# Exploring a minibinder for a NUDIX domain protein

The target is a NUDIX domain-containing protein from a Solirubrobacterales bacterium.

Target sequence: MSDASRPSGWLPQAEFEAIFRRVPRLCVEVVIATPDRGVLLARRDIPPNIGAWHIPGGTVLFAEPVVEAVKRVARGELGLEVGVGELLGYIEYPSHYNNGLDSPVGLAFATEVAGDPRLPEGCAWFRRLPDGLYEEQREFLTRRLGFPS

Starting binder sequence: DDEEYEELKDKLEQLIESVPILKREIAEVDKNDNDEEKRKKLIELLKFVLRQIKRTIRKIKEYEKENQ

Backbone model:
């Protein structure tokens, strides 16, 4: 998902990368978890780390309230309307900035969905965290939500 | 344009970039490691990405039809 979807100011990829190589990128993380299903994760289909499982997330847009960013990401990544609950904490990504990529900081929100929603392909519930999950997210889910490591 | 439409187009561009990356990884497994299980997983991942491309193209076309 591109946060550069401004009308006339869309940035070429090189410009986008040049900016976020130099400044932290504020993101939200959509945490949907229940005792009986576990946590909802999405499979990454774009670089980097194609095929990795992750907590659905995305960049907060300029002047966008954080709660609205969570709802937008949920609609875009999962096709779901969600209720936004408490801020669970934040996630930093040494695996990215220690390897010269970018420097995201994700605000993780507890979110809720009604009923038993139909999920798009590449999204699944996990009672046990899968191999290939970002280490930073594994640590967060283990510590904050009690998932087995 | 609508931010959703721009997001779909940007996503499609990034999805298309995933294809040559995966093809190169498959070729490297064939030449360096010959690990059948890893090759199979990469092929299934490539198929998944191709399906995501098709889905994204369909969403873009639906948006354009609704907004003509």
């Amino acid at each position: 998902m591109s946060d550069a979807s401004r009308p006339s100011g869309w940035l070429p990829q090189a410009e986008f990368e040049a900016i976020f190589r130099r400044v932290p990128r504020l993101c939200v993380e959509v945490v949907i978890a229940t005792p009986d299903r576990g946590v909802l994760l999405a499979r990454r289909d774009i670089p980097p780390n194609i095929g990795a499982w992750h907590i659905p997330g995305g960049t907060v847009l300029f002047a966008e309230p954080v709660v609205e960013a969570v709802k937008r990401v949920a609609r875009g990544e999962l096709g779901l309307e969600v209720g936004v609950g408490e801020l669970l904490g934040y996630i930093e990504y040494p695996s990215h900035y220690n390897n010269g990529l970018d420097s995201p900081v994700g605000l993780a929100f507890a979110t809720e969905v009604a009923g038993d929603p139909r999920l798009p392909e590449g999204c699944a519930w996990f009672r046990r965290l899968p191999d290939g999950l970002y280490e930073e997210q594994r640590e967060f889910l283990t510590r904050r939500l009690g998932f087995p490591s | 344009d609508d931010e959703e439409y721009e997001e779909l187009k940007d996503k499609l561009e990034q999805l298309i970039e995933s294809v040559p990356i995966l093809k190169r990884e498959i070729a490297e497994v064939d030449k360096n490691d010959n690990d059948e299980e890893k090759r199979k997983k990469l092929i299934e991942l490539l198929k998944f990405v191709l399906r995501q491309i098709k889905r994204t193209i369909r969403k873009i076309k639906e948006y354009e039809k609704e907004n003509q």

Every structure and binding outcome here is predicted by computation, not measured.

## Glutamate 7 to leucine, arginine 55 to lysine

Each mutant is compared with the template, the best design so far, initially the starting binder. Its Glu7 forms a salt bridge with target Arg72, while Arg55 has no steady contact. What happens to predicted binding with both replacements?

It likely goes down. Leu7 rests against target Trp10, and Lys55 grazes Pro120. These contacts may not repay the lost salt bridge, but either replacement could be responsible.

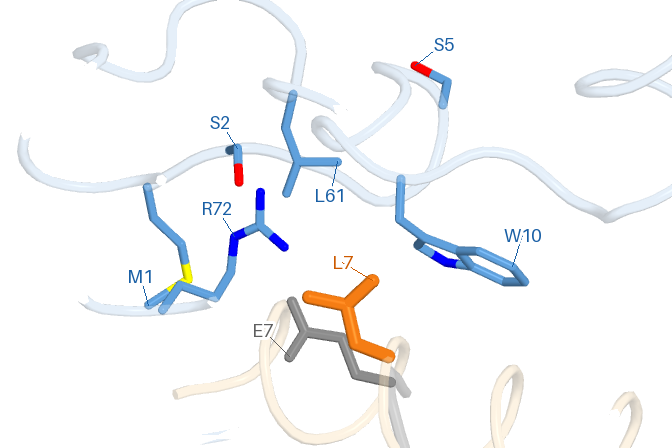
Glutamate 7 to leucine, with the old side chain gray, the new one orange, and target residues including Trp10 and Arg72 blue. Each close-up shows one of several predicted models, with close polar atoms joined by dashes; the discussion ignores those that don't recur across predictions.

## Glutamate 6 to aspartate, glutamate 7 to asparagine

Binder Glu6 has no steady partner, and Glu7 pairs with target Arg72. Is predicted binding preserved?

No, it is greatly reduced, and the binder cannot be placed reliably. Asn7 lacks the charge for a salt bridge, and both new residues favor helices less than glutamate, which may contribute.

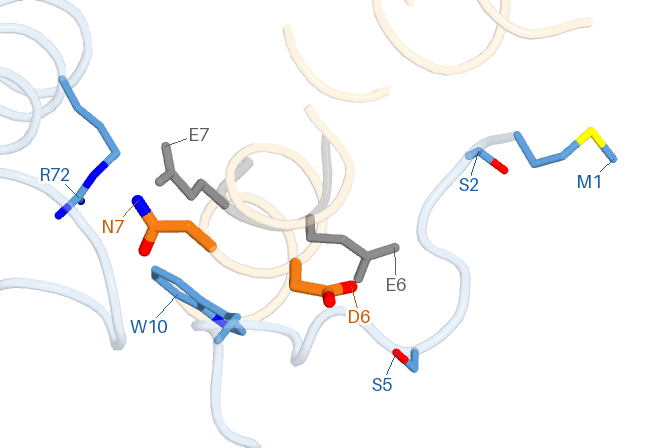
Glutamate 6 to aspartate and glutamate 7 to asparagine, near target Trp10 and Arg72.

## Glutamate 6 to aspartate, phenylalanine 48 to tryptophan

Binder Glu6 makes no lasting contact, whereas Phe48 nestles among target Arg43, Asp45, Glu121 and Gly122. What verdict describes the predicted effect on binding?

Decline, and a steep one. No dependable complex emerges. Tryptophan may fit this site poorly, though Asp6 could share the blame.

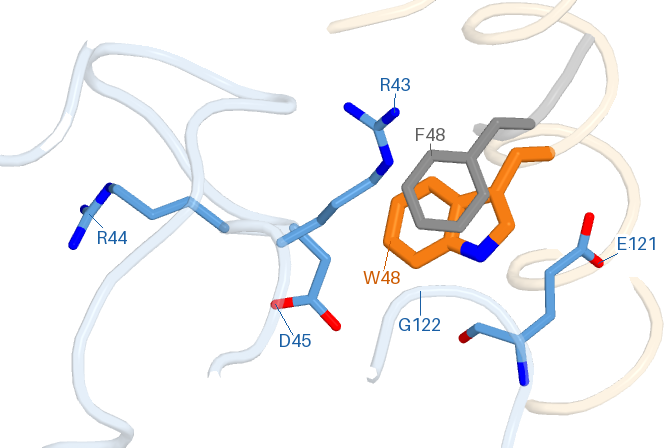
Phenylalanine 48 to tryptophan, among target Arg43, Asp45, Glu121 and Gly122.

## Glutamine 52 to tryptophan

Gln52, on the binder's second helix, lies against target Asp45. True or false: this mutant is predicted to bind less tightly than the template?

True, by a wide margin, and its position on the target becomes uncertain. A bulky ring probably crowds Asp45, which several binder residues already surround.

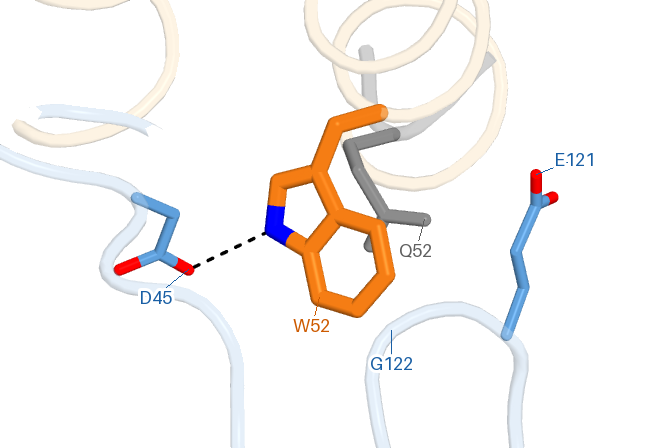
Glutamine 52 to tryptophan, near target Asp45 and Glu121.

## Leucine 15 to glutamate, arginine 51 to glutamate

Binder Leu15 touches target Asp45 and Ile46, and Arg51 forms a salt bridge with target Glu121. What consequence do these replacements have for modelled binding?

It becomes much weaker, with no trustworthy binding arrangement. Each replacement puts a negative charge beside an acidic target residue, so repulsion is plausible at either site.

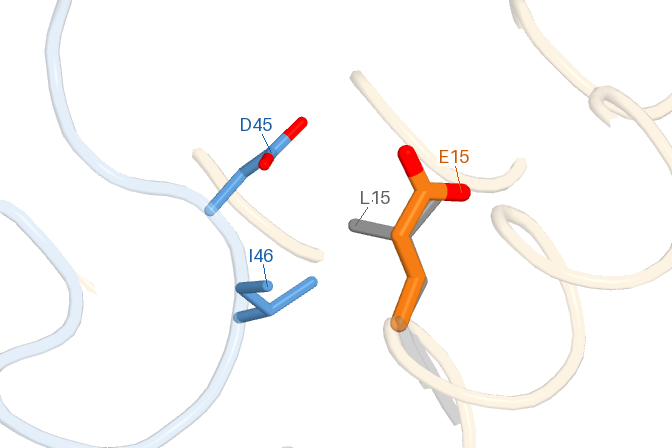
Leucine 15 to glutamate, beside target Asp45 and Ile46.

## Glutamate 7 to methionine, leucine 45 to arginine

Binder Glu7 pairs with target Arg72, and Leu45 covers target Ile50 and Gly51. Would these replacements be worth keeping?

No, predicted binding falls sharply, and the binder finds no convincing placement. Arginine brings charge to a nonpolar patch while methionine gives up a salt bridge, and their effects cannot be separated.

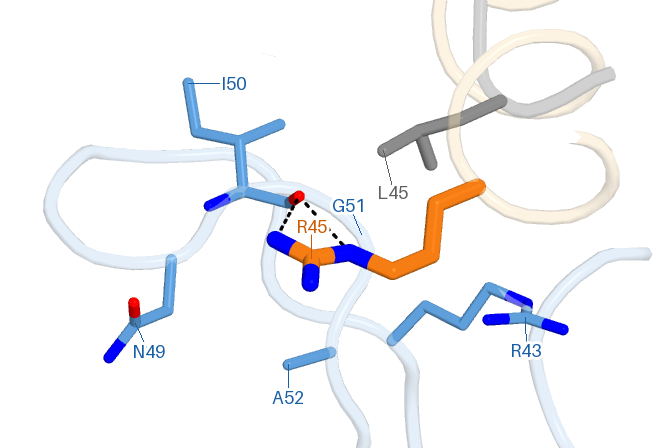
Leucine 45 to arginine, near target Arg43, Ile50 and Gly51.

## Glutamine 14 to glutamate

Gln14, on the binder's first helix, leans on target Ile46. What happens to predicted binding when it gains a charge?

It likely stays put, so the template is unchanged. Glu14 still touches Ile46, suggesting that this contact relies on the carbon stem the two side chains share.

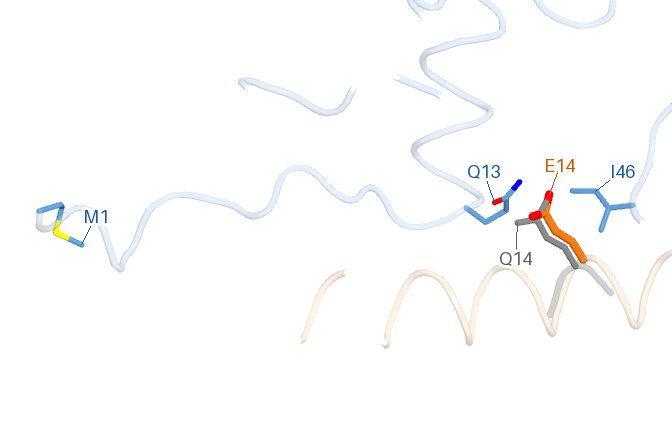
Glutamine 14 to glutamate, near target Gln13 and Ile46.

## Aspartate 1 to serine, glutamate 7 to leucine

Asp1, at the binder's tip, has no steady contact, and Glu7 bridges to target Arg72. Is predicted binding preserved?

Preserved and improved, and this mutant becomes the template. Ser1 stays free, while Leu7 meets target Trp10 and Arg72. Binder Glu3 now touches target Leu61, and Glu4 touches Arg72 and forms a salt bridge with Arg75.

The start of the helix seems to settle more fully against the target. Since Leu7 fared worse alongside Lys55, its companion replacement apparently matters, and leucine cannot take sole credit.

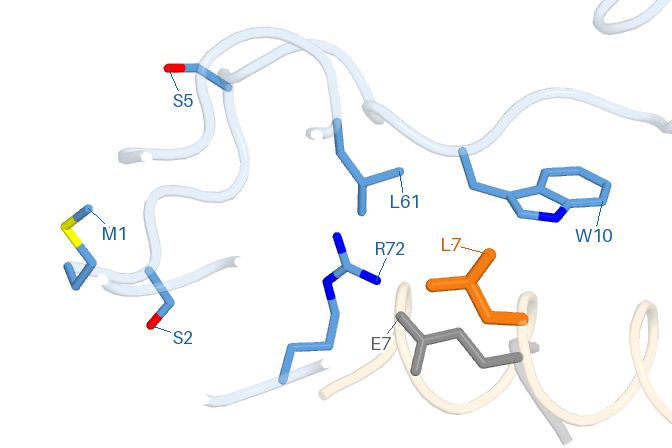
Glutamate 7 to leucine, near target Trp10, Leu61 and Arg72.

## Valine 49 to leucine

Binder Val49 sits against target Asp45. What is the predicted effect of lengthening it?

Decline. Leu49 only brushes Asp45. Binder Gln52 gains a hydrogen bond to that residue, but Ser18 loses its bond to the Asp45 backbone, Lys11 leaves target Ile46, and Ile21 leaves target Pro47. The longer side chain may nudge the first helix out of position.

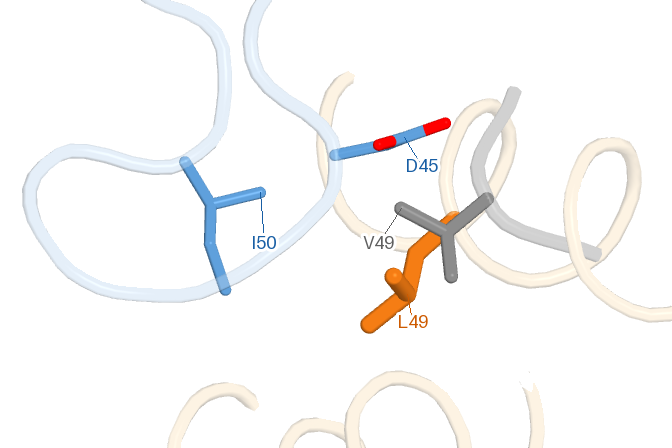
Valine 49 to leucine, near target Asp45 and Ile50.

## Leucine 7 to tryptophan, valine 49 to leucine

Binder Leu7 touches target Trp10 and Arg72, and Val49 touches target Asp45. True or false: this mutant is expected to bind less tightly than the template?

True, far less tightly. Trp7 keeps only Trp10, and Leu49 just skims target Ile50. Binder Glu4 loses both target arginines, while Phe48 gains contact with Ile50 and Gly51, suggesting a shifted binder. Leu49 is already unfavorable alone, and Trp7 probably adds to the cost.

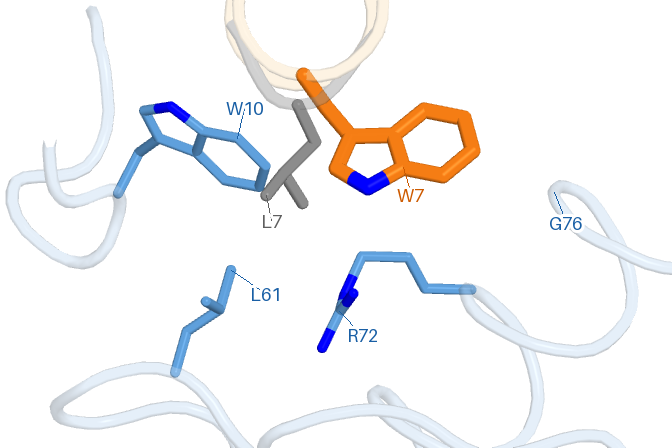
Leucine 7 to tryptophan, near target Trp10 and Arg72.

## Glutamate 3 to valine, glutamate 6 to leucine

In the current template, Glu3 hydrogen-bonds to the backbone of target Gly9 and touches Leu61, while Glu6 lies against target Trp10. What consequence do these replacements have for predicted binding?

It becomes stronger, and both are carried into the template. Val3 meets target Pro7, and Leu6 meets Pro7 and Trp10. Nonpolar side chains plausibly suit these rings better than charges do, although neither replacement is isolated here.

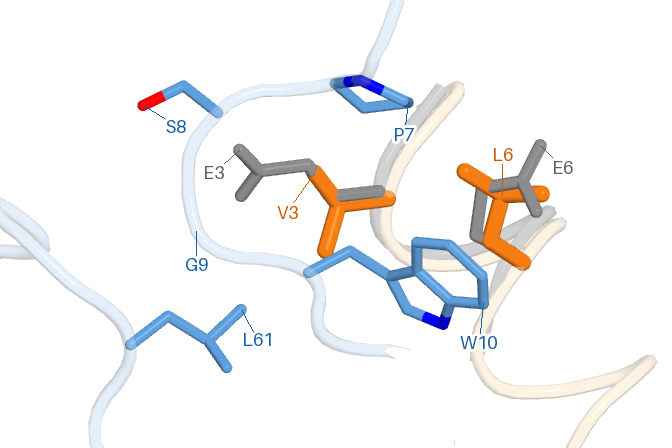
Glutamate 3 to valine and glutamate 6 to leucine, near target Pro7, Gly9 and Trp10.

## Valine 49 to asparagine

Binder Val49 still rests against target Asp45. Would a polar replacement be worth keeping?

No, modelled binding declines. Asn49 hydrogen-bonds to the Asp45 backbone, but binder Ser18 loses its own bond there, and Ile21 parts from target Pro47. Leucine causes these same losses, so valine's compact shape may matter more than polarity.

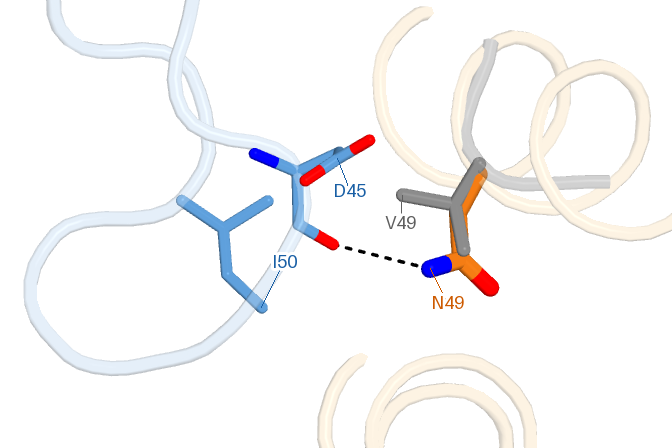
Valine 49 to asparagine, near target Asp45 and Ile50.

## Glutamate 4 to arginine

Binder Glu4 touches target Arg72 and forms a salt bridge with Arg75. What happens to predicted binding when its charge is reversed?

It likely goes down. Arg4 finds no steady partner, binder Leu7 loses Arg72, and binder Asp10 loses a hydrogen bond to target Trp10. Repulsion from the target's arginines probably loosens this end of the helix.

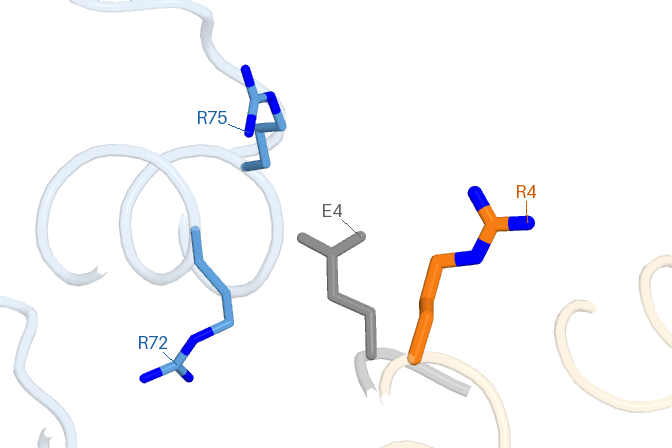
Glutamate 4 to arginine, near target Arg72 and Arg75.

## Leucine 45 to phenylalanine, phenylalanine 48 to leucine

Binder Leu45 covers target Ile50 and Gly51, and Phe48 contacts target Arg43, Asp45, Glu121 and Gly122. Is predicted binding preserved when they trade places?

No, it is greatly reduced. Phe45 additionally reaches Arg43, but Leu48 loses Asp45 and Gly122. Binder Gln52 also leaves Asp45, and Glu4 leaves target Arg72. The composition is unchanged, so the location of the ring appears to matter.

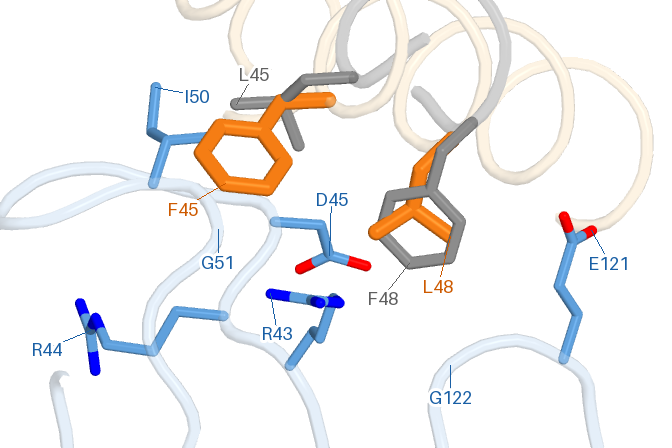
Leucine 45 to phenylalanine and phenylalanine 48 to leucine, near target Arg43, Asp45, Ile50 and Glu121.

## Serine 18 to methionine, phenylalanine 48 to tryptophan

Binder Ser18 hydrogen-bonds to the backbone of target Asp45, and Phe48 lies among target Arg43, Asp45, Glu121 and Gly122. Which word sums up the predicted effect on binding?

Decline, a large one. Met18 touches target Pro47 and Ile50 but cannot make serine's bond. Trp48 bonds to the backbone of target Arg44 yet loses Asp45. Contacts rearrange elsewhere too, with binder Leu15 leaving Ile46 and Ile21 leaving Pro47. Either larger residue may displace the binder.

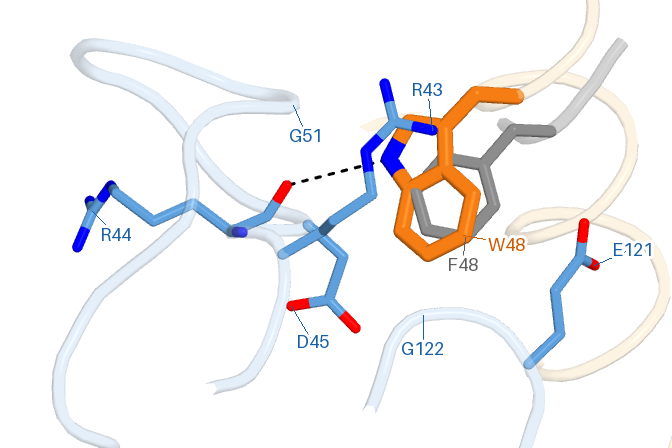
Phenylalanine 48 to tryptophan, near target Arg43, Arg44, Asp45 and Glu121.

## Leucine 15 to glutamine

Binder Leu15 lies against target Asp45 and Ile46. True or false: this mutant is predicted to bind less tightly than the template?

False; it is expected to bind more tightly and becomes the template. Gln15 gives up Ile46 but hydrogen-bonds to Asp45, and binder Lys11 gains a salt bridge with target Glu77. A neutral amide can donate a hydrogen bond to aspartate, which probably gives it an advantage over leucine or the glutamate tried earlier.

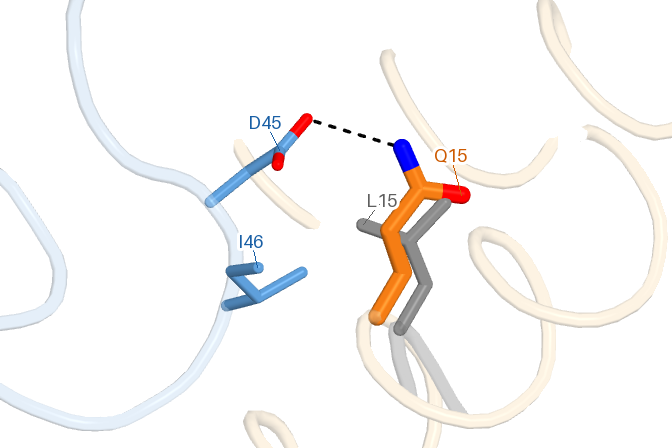
Leucine 15 to glutamine, beside target Asp45 and Ile46.

## Leucine 6 to lysine

Binder Leu6 touches target Pro7 and Trp10. What consequence does lysine have for computed binding?

Essentially none, and the template keeps leucine. Lys6 retains Trp10, perhaps through its long carbon stem. Pro7 loses contact with binder positions 3 and 6, Glu44 loses a salt bridge with target Arg43, and Phe48 leaves Asp45. The contacts do not explain why these losses cost so little.

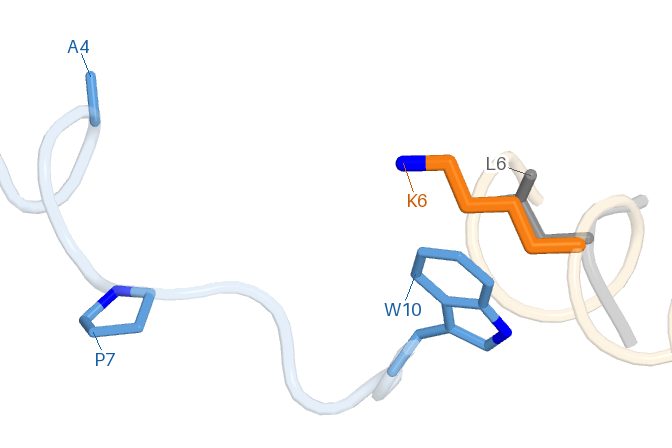
Leucine 6 to lysine, near target Pro7 and Trp10.

## What the predictions favor

The best design carries Ser1, Val3, Leu6, Leu7 and Gln15. It is predicted to bind far better than the starting binder, with a confidently modelled interface.

Final binder sequence: SDVEYLLLKDKLEQQIESVPILKREIAEVDKNDNDEEKRKKLIELLKFVLRQIKRTIRKIKEYEKENQ

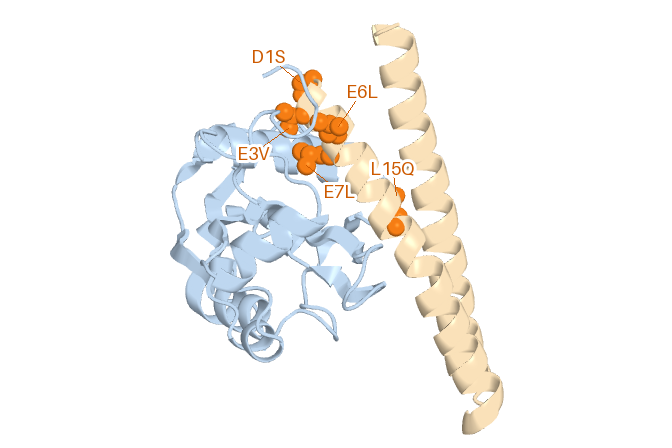
The final complex, with the target pale blue, the binder pale orange, and side chains that differ from the start as orange spheres.

The interface centers on the target loop from Asp45 to Ile50. Around Asp45, the predictions favor polar binder partners: Lys11 for a salt bridge, Gln15 for a hydrogen bond, little Ser18 for the backbone, and Gln52 alongside. Compact Val49 is preferred to both leucine and asparagine.

Binder Ile21, Leu22 and Leu45 cover the nonpolar patch at target Pro47, Ile50 and Gly51. Phe48 fits between target Arg43 and Glu121, with Glu44 and Arg51 supplying the opposite charges. Every mutant altering position 45, 48 or 51 fares far worse in the models, though each carries a second replacement.

Near the binder's start, the predictions favor acidic Glu4 facing target Arg75, with Val3, Leu6 and Leu7 as nonpolar partners for the surface around Pro7, Trp10 and Arg72. Position 6 tolerates lysine, and position 14 tolerates glutamate.

The models argue against facing a target charge with a like charge, crowding Asp45 with bulky side chains, and gaining a local contact at the expense of established ones.